The binder in this study covers a largely helical surface of a MafI family immunity protein from Xanthomonas. Exposed hydrophobic side chains run along this surface, with polar and charged residues among them and the target's C-terminal tail alongside. The binder is a nanobody of 119 residues, numbered sequentially along the chain rather than by an antibody scheme. Every structure here is a computer model, and each verdict on binding is a prediction from the modelled interface, not a measurement.

Target sequence: MSEVNKTFAKVIANFCNFLEFSDAKVVDQDAAVQMMEQLAFELQELPDIERVLLCSDLVSESLNYEGEVADFVKNLPSSLGLNE

Starting nanobody: EVQLVESGGGLVQPGGSLRLSCAASGREDSIYAMGWFRQAPGQEREFVALIDLEVDYSDYSDSAKGRFTISRDNAKNTVYLQMNSLKPEDTGVYFCAAIPPDAPIPTYWGQGTQVTVSS

A model of the two together, with the target as the first chain:
Amino acid sequence: MSEVNKTFAKVIANFCNFLEFSDAKVVDQDAAVQMMEQLAFELQELPDIERVLLCSDLVSESLNYEGEVADFVKNLPSSLGLNE
Amino acid sequence: EVQLVESGGGLVQPGGSLRLSCAASGREDSIYAMGWFRQAPGQEREFVALIDLEVDYSDYSDSAKGRFTISRDNAKNTVYLQMNSLKPEDTGVYFCAAIPPDAPIPTYWGQGTQVTVSS
Repeated sequence: MSEVNKTFAKVIANFCNFLEFSDAKVVDQDAAVQMMEQLAFELQELPDIERVLLCSDLVSESLNYEGEVADFVKNLPSSLGLNE
Repeated sequence: EVQLVESGGGLVQPGGSLRLSCAASGREDSIYAMGWFRQAPGQEREFVALIDLEVDYSDYSDSAKGRFTISRDNAKNTVYLQMNSLKPEDTGVYFCAAIPPDAPIPTYWGQGTQVTVSS
């Protein structure tokens, strides 16, 4: 049960990392911003408890990374407008 | 199995404060998050606050933000809800809930503690 939720957090983190940390030759910066904004919009429609649990799982997922990538994943709840 | 016992409810005037406690016992190491829910008569049980017991993360419902603070002790066996600036619409039974790692939803529930905010 919780493995499915942790998998979703990992998927979101991996794709957000790709958008954030890819070279501009690989990912256009304006396109990356637009995709992050669309993701934020869709996730903000979650019911409160599901949204809070996802955010908790994202913070947990950040422990699997190091340095600036870990910081970015840890701050995804704020960056995606989910914890306000 | 996890058992949850709430305390700290009571009668308070609008603008007042209460601090709720929830003590977890049994298999505490099988819980990764705890939270508070509330239910007014004739209403559905609604989310108030949640705190993760493994990482530094907590969050609130829109109605609780800025007025309520969820916290935990160092042993992560007890969770608190500090409720400030209470309003009549905060009246209800407050339930502690626990979320185990193998479920996506609250699984363990306390019996509830009554909070009444009366003008």

At the start, nanobody framework residues Phe37 and Phe47 cover target Ile49, with Phe47 also reaching Asp48 and Val52. The second complementarity-determining region (CDR2) lies along the target from Arg51 to Leu63, and Ile99 of CDR3 rests on target Leu53. Each trial makes one mutation in the nanobody and compares it with the baseline, the best design so far.

## Trial 1: Asp102Gln

Asp102 in CDR3 only grazes Met1 and Ser2 at the target's N-terminus. With Asp102Gln, the nanobody likely ranks alongside the baseline as a binder. Glutamine makes the same faint contacts, suggesting that the negative charge contributes little here. The baseline is unchanged.

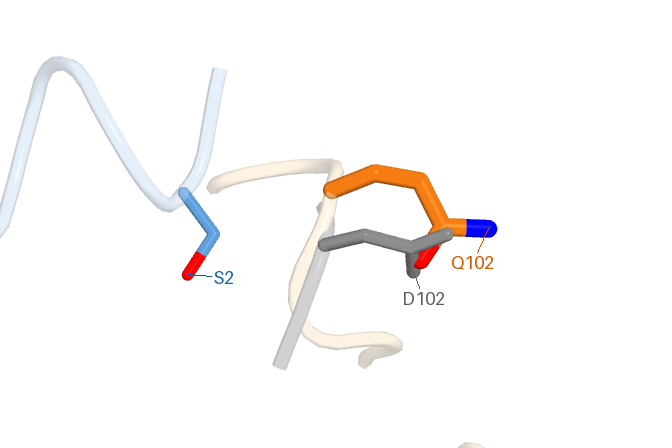
Asp102Gln near target Ser2, with the old side chain in gray, the new one in orange and the target in blue. These views use one predicted model apiece and draw its polar contacts as dashes; the discussion ignores those that don't recur across predictions.

## Trial 2: Pro106Leu

Pro106, further along CDR3, brushes target Ile49. In the Pro106Leu variant, predicted recognition of the target is intact. Leucine finds no steady contact, so its hydrophobic side chain apparently has nothing to add. Proline stays.

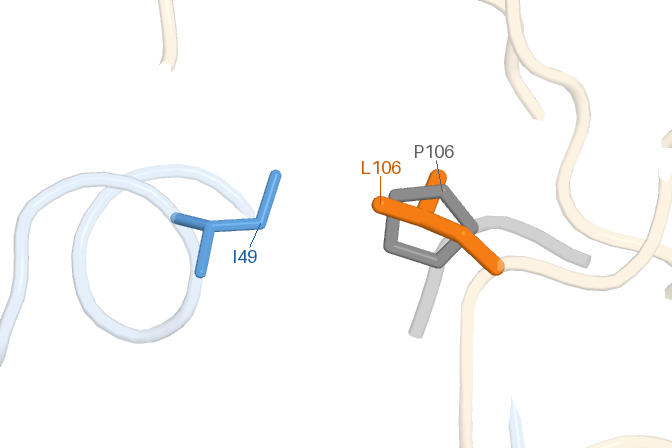
Pro106Leu and target Ile49.

## Trial 3: Asp102His

Asp102, still in light contact with target Met1 and Ser2, now becomes histidine. Predicted binding under Asp102His is preserved. The imidazole ring has no lasting partner on the target, as might be expected at the rim of an interface. The mutation is not kept.

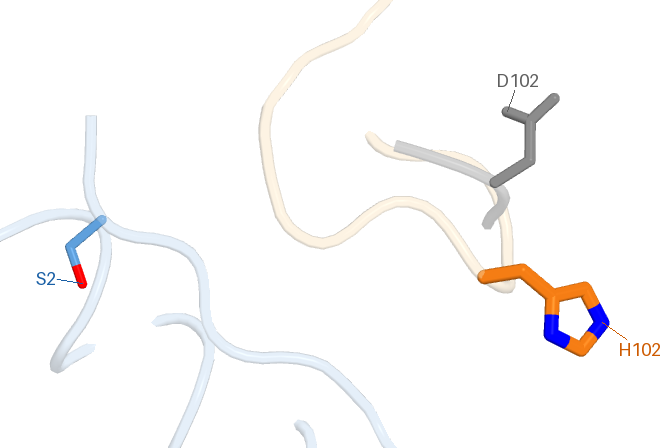
Asp102His beside target Ser2.

## Trial 4: Ala103Ser

Ala103 in CDR3 lies just within reach of target Ser2. The Ala103Ser variant, modelled in complex with the target, seems no different as a binder. Serine remains a marginal contact, and its added hydroxyl forms no hydrogen bond to the target. The starting design is still the baseline.

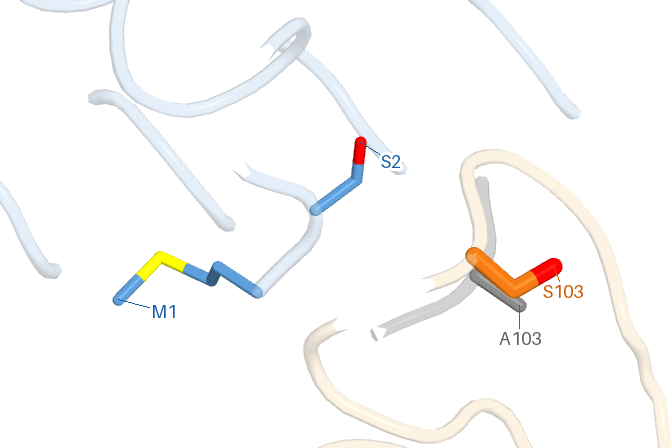
Ala103Ser with target Met1 and Ser2.

## Trial 5: Pro104Asn

Pro104 in CDR3 makes glancing contact with target Asn5 and Leu53. With Pro104Asn, the nanobody likely ranks above the baseline. Asparagine packs against Asn5, a polar neighbour suited to its small amide. Removing the proline ring may also let the loop settle more comfortably. This variant becomes the baseline.

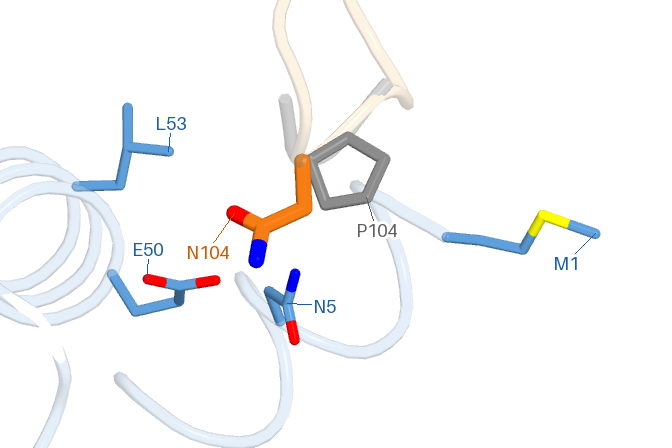
Pro104Asn among target Met1, Asn5, Glu50 and Leu53.

## Trial 6: Ile99Val

Ile99 in CDR3 packs against target Leu53. In the Ile99Val variant, computed recognition of the target holds steady. Valine, shorter by one carbon, no longer touches the target reliably. The contact therefore seems dispensable, perhaps because nanobody Leu50 also covers Leu53. Isoleucine is retained.

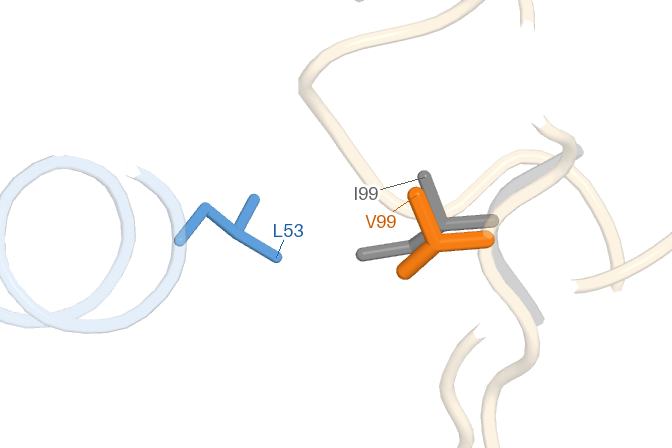
Ile99Val next to target Leu53.

## Trial 7: Tyr57Leu

Tyr57 in CDR2 lies across target Val52, Cys55, Ser56 and Val59. Predicted binding under Tyr57Leu is severely impaired. The variant cannot be placed on the target with confidence, so its contacts cannot be described. A plausible inference is that a short, branched side chain cannot replace a broad ring spanning successive turns of the helix. Tyrosine stays.

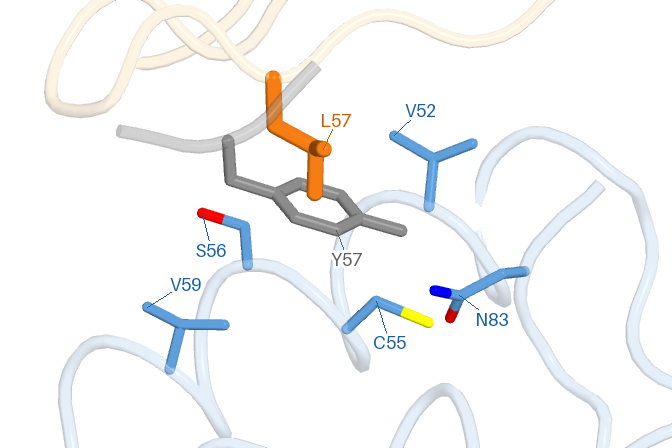
Tyr57Leu with target Val52, Cys55, Ser56, Val59 and Asn83.

## Trial 8: Asp102Glu

In the present baseline, Asp102 hydrogen-bonds to target Ser2, partly backbone to backbone. The modelled Asp102Glu variant appears to bind about as well as the baseline. Glutamate loses steady contact with the target. Elsewhere, nanobody Val55 packs on target Leu63, Asp62 gains a backbone hydrogen bond to target Asp48, and Asn104 bonds to target Asp57. These gains may offset the loss, or the Ser2 contact may matter little. Aspartate remains.

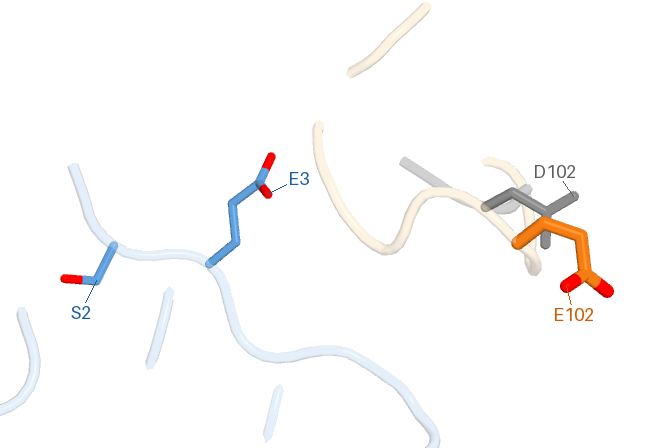
Asp102Glu near target Ser2 and Glu3.

## Trial 9: Asn104Phe

Asn104 rests against target Asn5. With Asn104Phe, the nanobody likely ranks below the baseline, and the model yields no trustworthy arrangement of the complex. Since asparagine fares better than both proline and phenylalanine, this site may prefer a modest polar side chain to a nonpolar ring. Asparagine is kept.

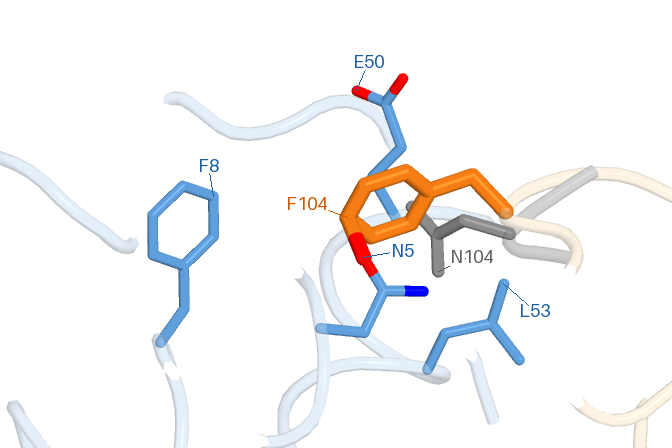
Asn104Phe with target Asn5, Phe8, Glu50 and Leu53.

## Trial 10: Tyr32Arg

Tyr32 in CDR1 skims target Lys6 and Leu53. In the Tyr32Arg variant, predicted recognition of the target is better. Arginine packs on Leu53, hydrogen-bonds to its backbone and forms a salt bridge with target Asp57. Its long stem and charged tip suit a hydrophobic residue with an acid nearby.

Other contacts shift too. Nanobody Tyr57 gains a hydrogen bond to target Asn83, Asp59 packs on that same residue, and Lys65 no longer sits close to the like charge of target Arg51, although Asn104 loses its packing on Asn5. The gain may therefore come from several places. Tyr32Arg joins Pro104Asn in the baseline.

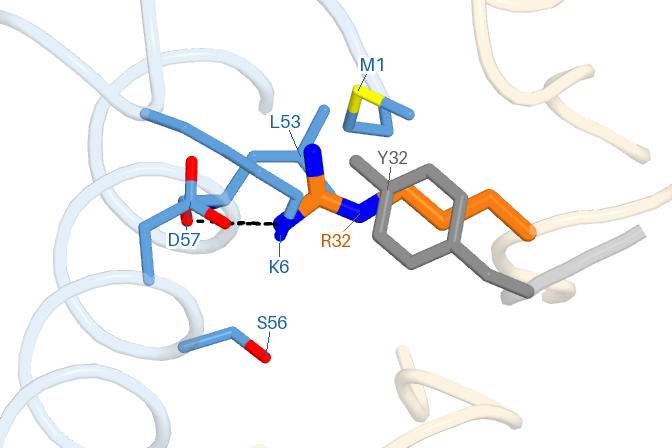
Tyr32Arg with target Lys6, Leu53, Ser56 and Asp57.

## Trial 11: Asp52Arg

Asp52 in CDR2 packs against target Ser56 and hydrogen-bonds to it. Predicted binding under Asp52Arg is greatly impaired. Yet arginine bonds to both the side chain and backbone of Ser56 and forms a salt bridge with target Asp57, while the hydrogen bond from nanobody Tyr57 to target Asn83 disappears. These contacts do not readily explain so large a drop. Possibly a bulky cation near Arg32 brings crowding and repulsion that the small acid avoids. The mutation is discarded.

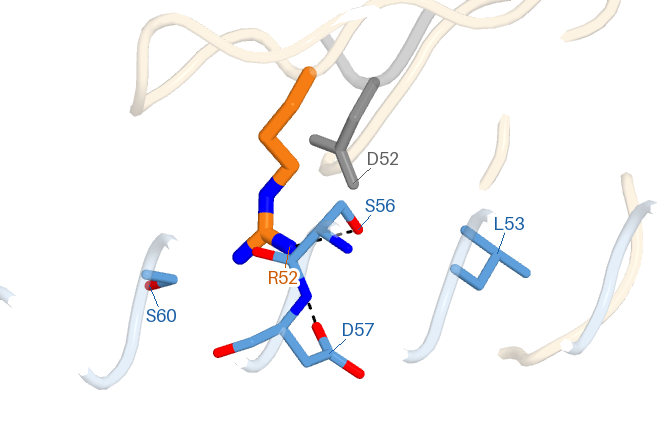
Asp52Arg with target Leu53, Ser56, Asp57 and Ser60.

## Trial 12: Tyr57Phe

Tyr57 now combines its packing on target Val52, Cys55, Ser56 and Val59 with the hydrogen bond to Asn83. The Tyr57Phe variant, modelled with the target, is seemingly a weaker binder. Phenylalanine keeps the packing and also touches Pro77 and Asn83, but it cannot form the hydrogen bond. Because the two residues differ only by a hydroxyl, that group probably contributes in its own right. The baseline keeps tyrosine.

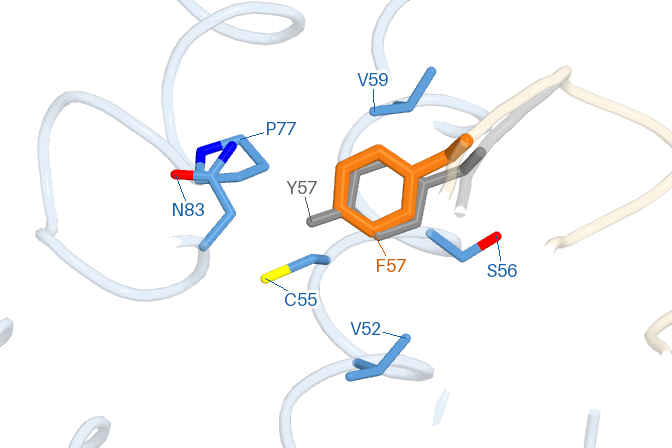
Tyr57Phe with target Val52, Cys55, Ser56, Val59, Pro77 and Asn83.

## Trial 13: Asp59Gly

Asp59 in CDR2 forms a salt bridge with target Arg51 and packs on Val52 and Asn83. With Asp59Gly, the nanobody likely ranks above the baseline. Glycine gives up the salt bridge and hardly reaches Val52, but its neighbours gain contacts. Tyr57 packs on target Pro77, Tyr60 makes a backbone hydrogen bond to Arg51, and Ser61 packs on target Asp48. Removing the side chain seems to let this strand lie closer to the helix, a fit worth more than the ion pair. Asp59Gly is carried forward.

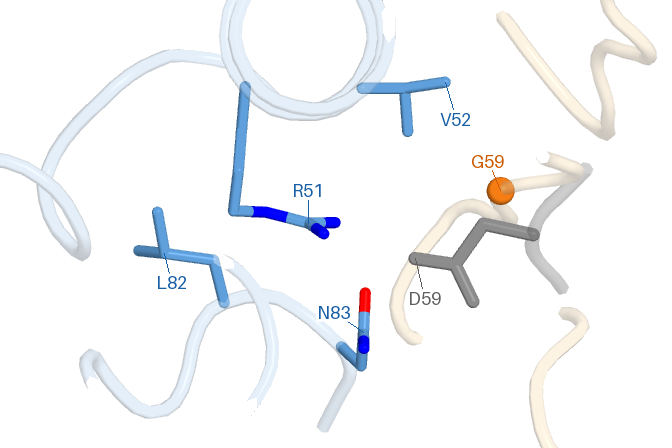
Asp59Gly with target Arg51, Val52, Leu82 and Asn83.

## Trial 14: Asp102Thr

Asp102 makes a backbone hydrogen bond to target Ser2 in this baseline. In the Asp102Thr variant, recognition of the target is predicted to be intact. Threonine only brushes Ser2. Like glutamine, histidine and glutamate, it makes no appreciable difference, which suggests that little depends on this side chain. The baseline stands.

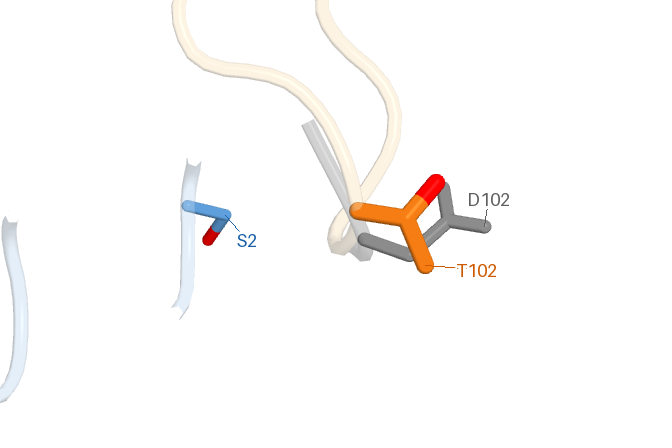
Asp102Thr alongside target Ser2.

## Trial 15: Gly59Ser

Gly59 has only a faint contact with target Val52. Computed binding under Gly59Ser is sharply impaired. Serine packs on Val52, but nanobody Tyr60 loses its backbone hydrogen bond to target Arg51, Ser61 loses its packing on target Asp48, and Asp62 loses its backbone hydrogen bond to Asp48. Even a small side chain seems to hold the strand away from the helix. Aspartate may have partly repaid that cost through its salt bridge, which serine cannot form. Glycine stays.

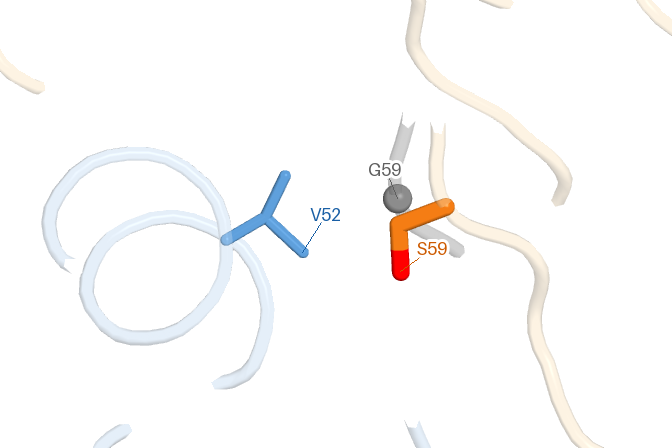
Gly59Ser against target Val52.

## Trial 16: Arg32Asn

Arg32 contacts the target through its salt bridge with Asp57. The modelled Arg32Asn variant seems no different as a binder. Asparagine has no steady target contact, and nanobody Tyr57 loses its packing on target Pro77. The salt bridge thus appears unnecessary in this baseline, and the earlier benefit of Tyr32Arg may have owed something to removing tyrosine. Arginine is retained.

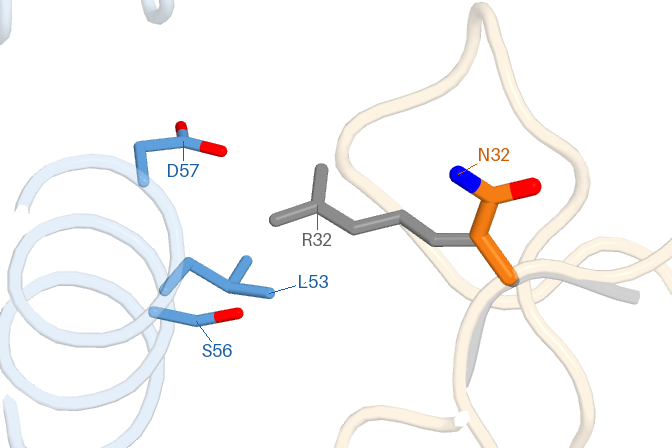
Arg32Asn with target Leu53, Ser56 and Asp57.

## Trial 17: Tyr57Gln

Tyr57 covers target Val52, Cys55, Ser56, Val59 and Pro77 and hydrogen-bonds to Asn83. With Tyr57Gln, the nanobody likely ranks below the baseline. Glutamine touches only Ser56 and Val59. Nanobody Asp52 also loses its hydrogen bond to target Ser56, and Asp102 its backbone bond to Ser2. Taken with leucine and phenylalanine, this suggests that the site uses both the ring and the hydroxyl of tyrosine. The mutation is not kept.

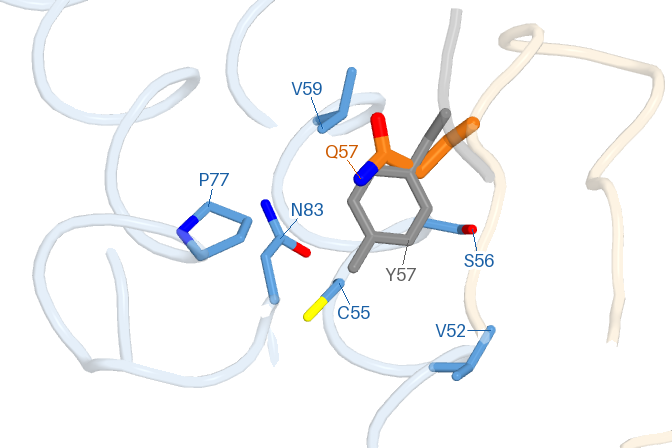
Tyr57Gln with target Val52, Cys55, Ser56, Val59, Pro77 and Asn83.

## The resulting design

The best design carries Tyr32Arg + Asp59Gly + Pro104Asn. It is predicted to bind far better than the starting nanobody, with moderate confidence in the modelled interface.

Final nanobody: EVQLVESGGGLVQPGGSLRLSCAASGREDSIRAMGWFRQAPGQEREFVALIDLEVDYSGYSDSAKGRFTISRDNAKNTVYLQMNSLKPEDTGVYFCAAIPPDANIPTYWGQGTQVTVSS

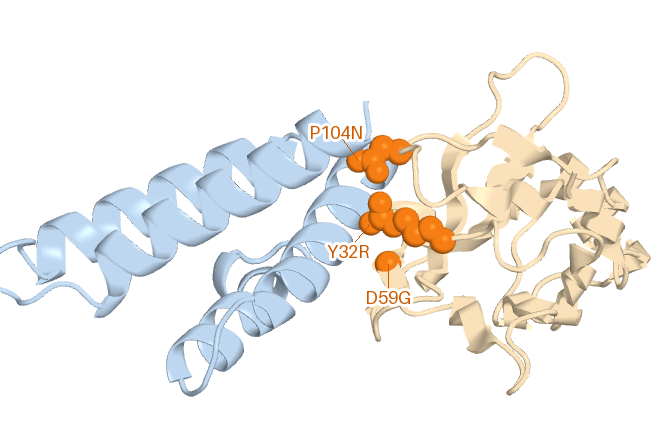
The whole final complex, with the target in pale blue, the nanobody in pale orange and the changed side chains (Tyr32Arg + Asp59Gly + Pro104Asn) as orange spheres.

## What this target wants from a binder

The predictions favor close coverage of the target's helical surface from Asp48 to Ser60. Nanobody Phe37, Phe47, Leu50 and Val55 supply hydrophobic cover for target Ile49, Val52, Leu53 and Val59, although none of them was varied. The clearest preferences lie in CDR2. Binder position 57 favors tyrosine, with its ring on the helix and its hydroxyl reaching target Asn83. Position 59 favors glycine, which apparently lets binder residues 60 to 62 engage target Asp48 and Arg51. At position 52, a small acid bonded to target Ser56 fares far better than arginine.

Toward the rim, the predictions favor asparagine at binder position 104, beside target Asn5, and arginine or asparagine at position 32. Positions 99, 102, 103 and 106 tolerate the substitutions tried but gain nothing from them. The changes to avoid are replacing Tyr57, adding a side chain at 59, and placing arginine at 52 or a bulky aromatic at 104. An extra salt bridge does not ensure better predicted binding, and a side chain is best judged together with its effect on the fit of its neighbours.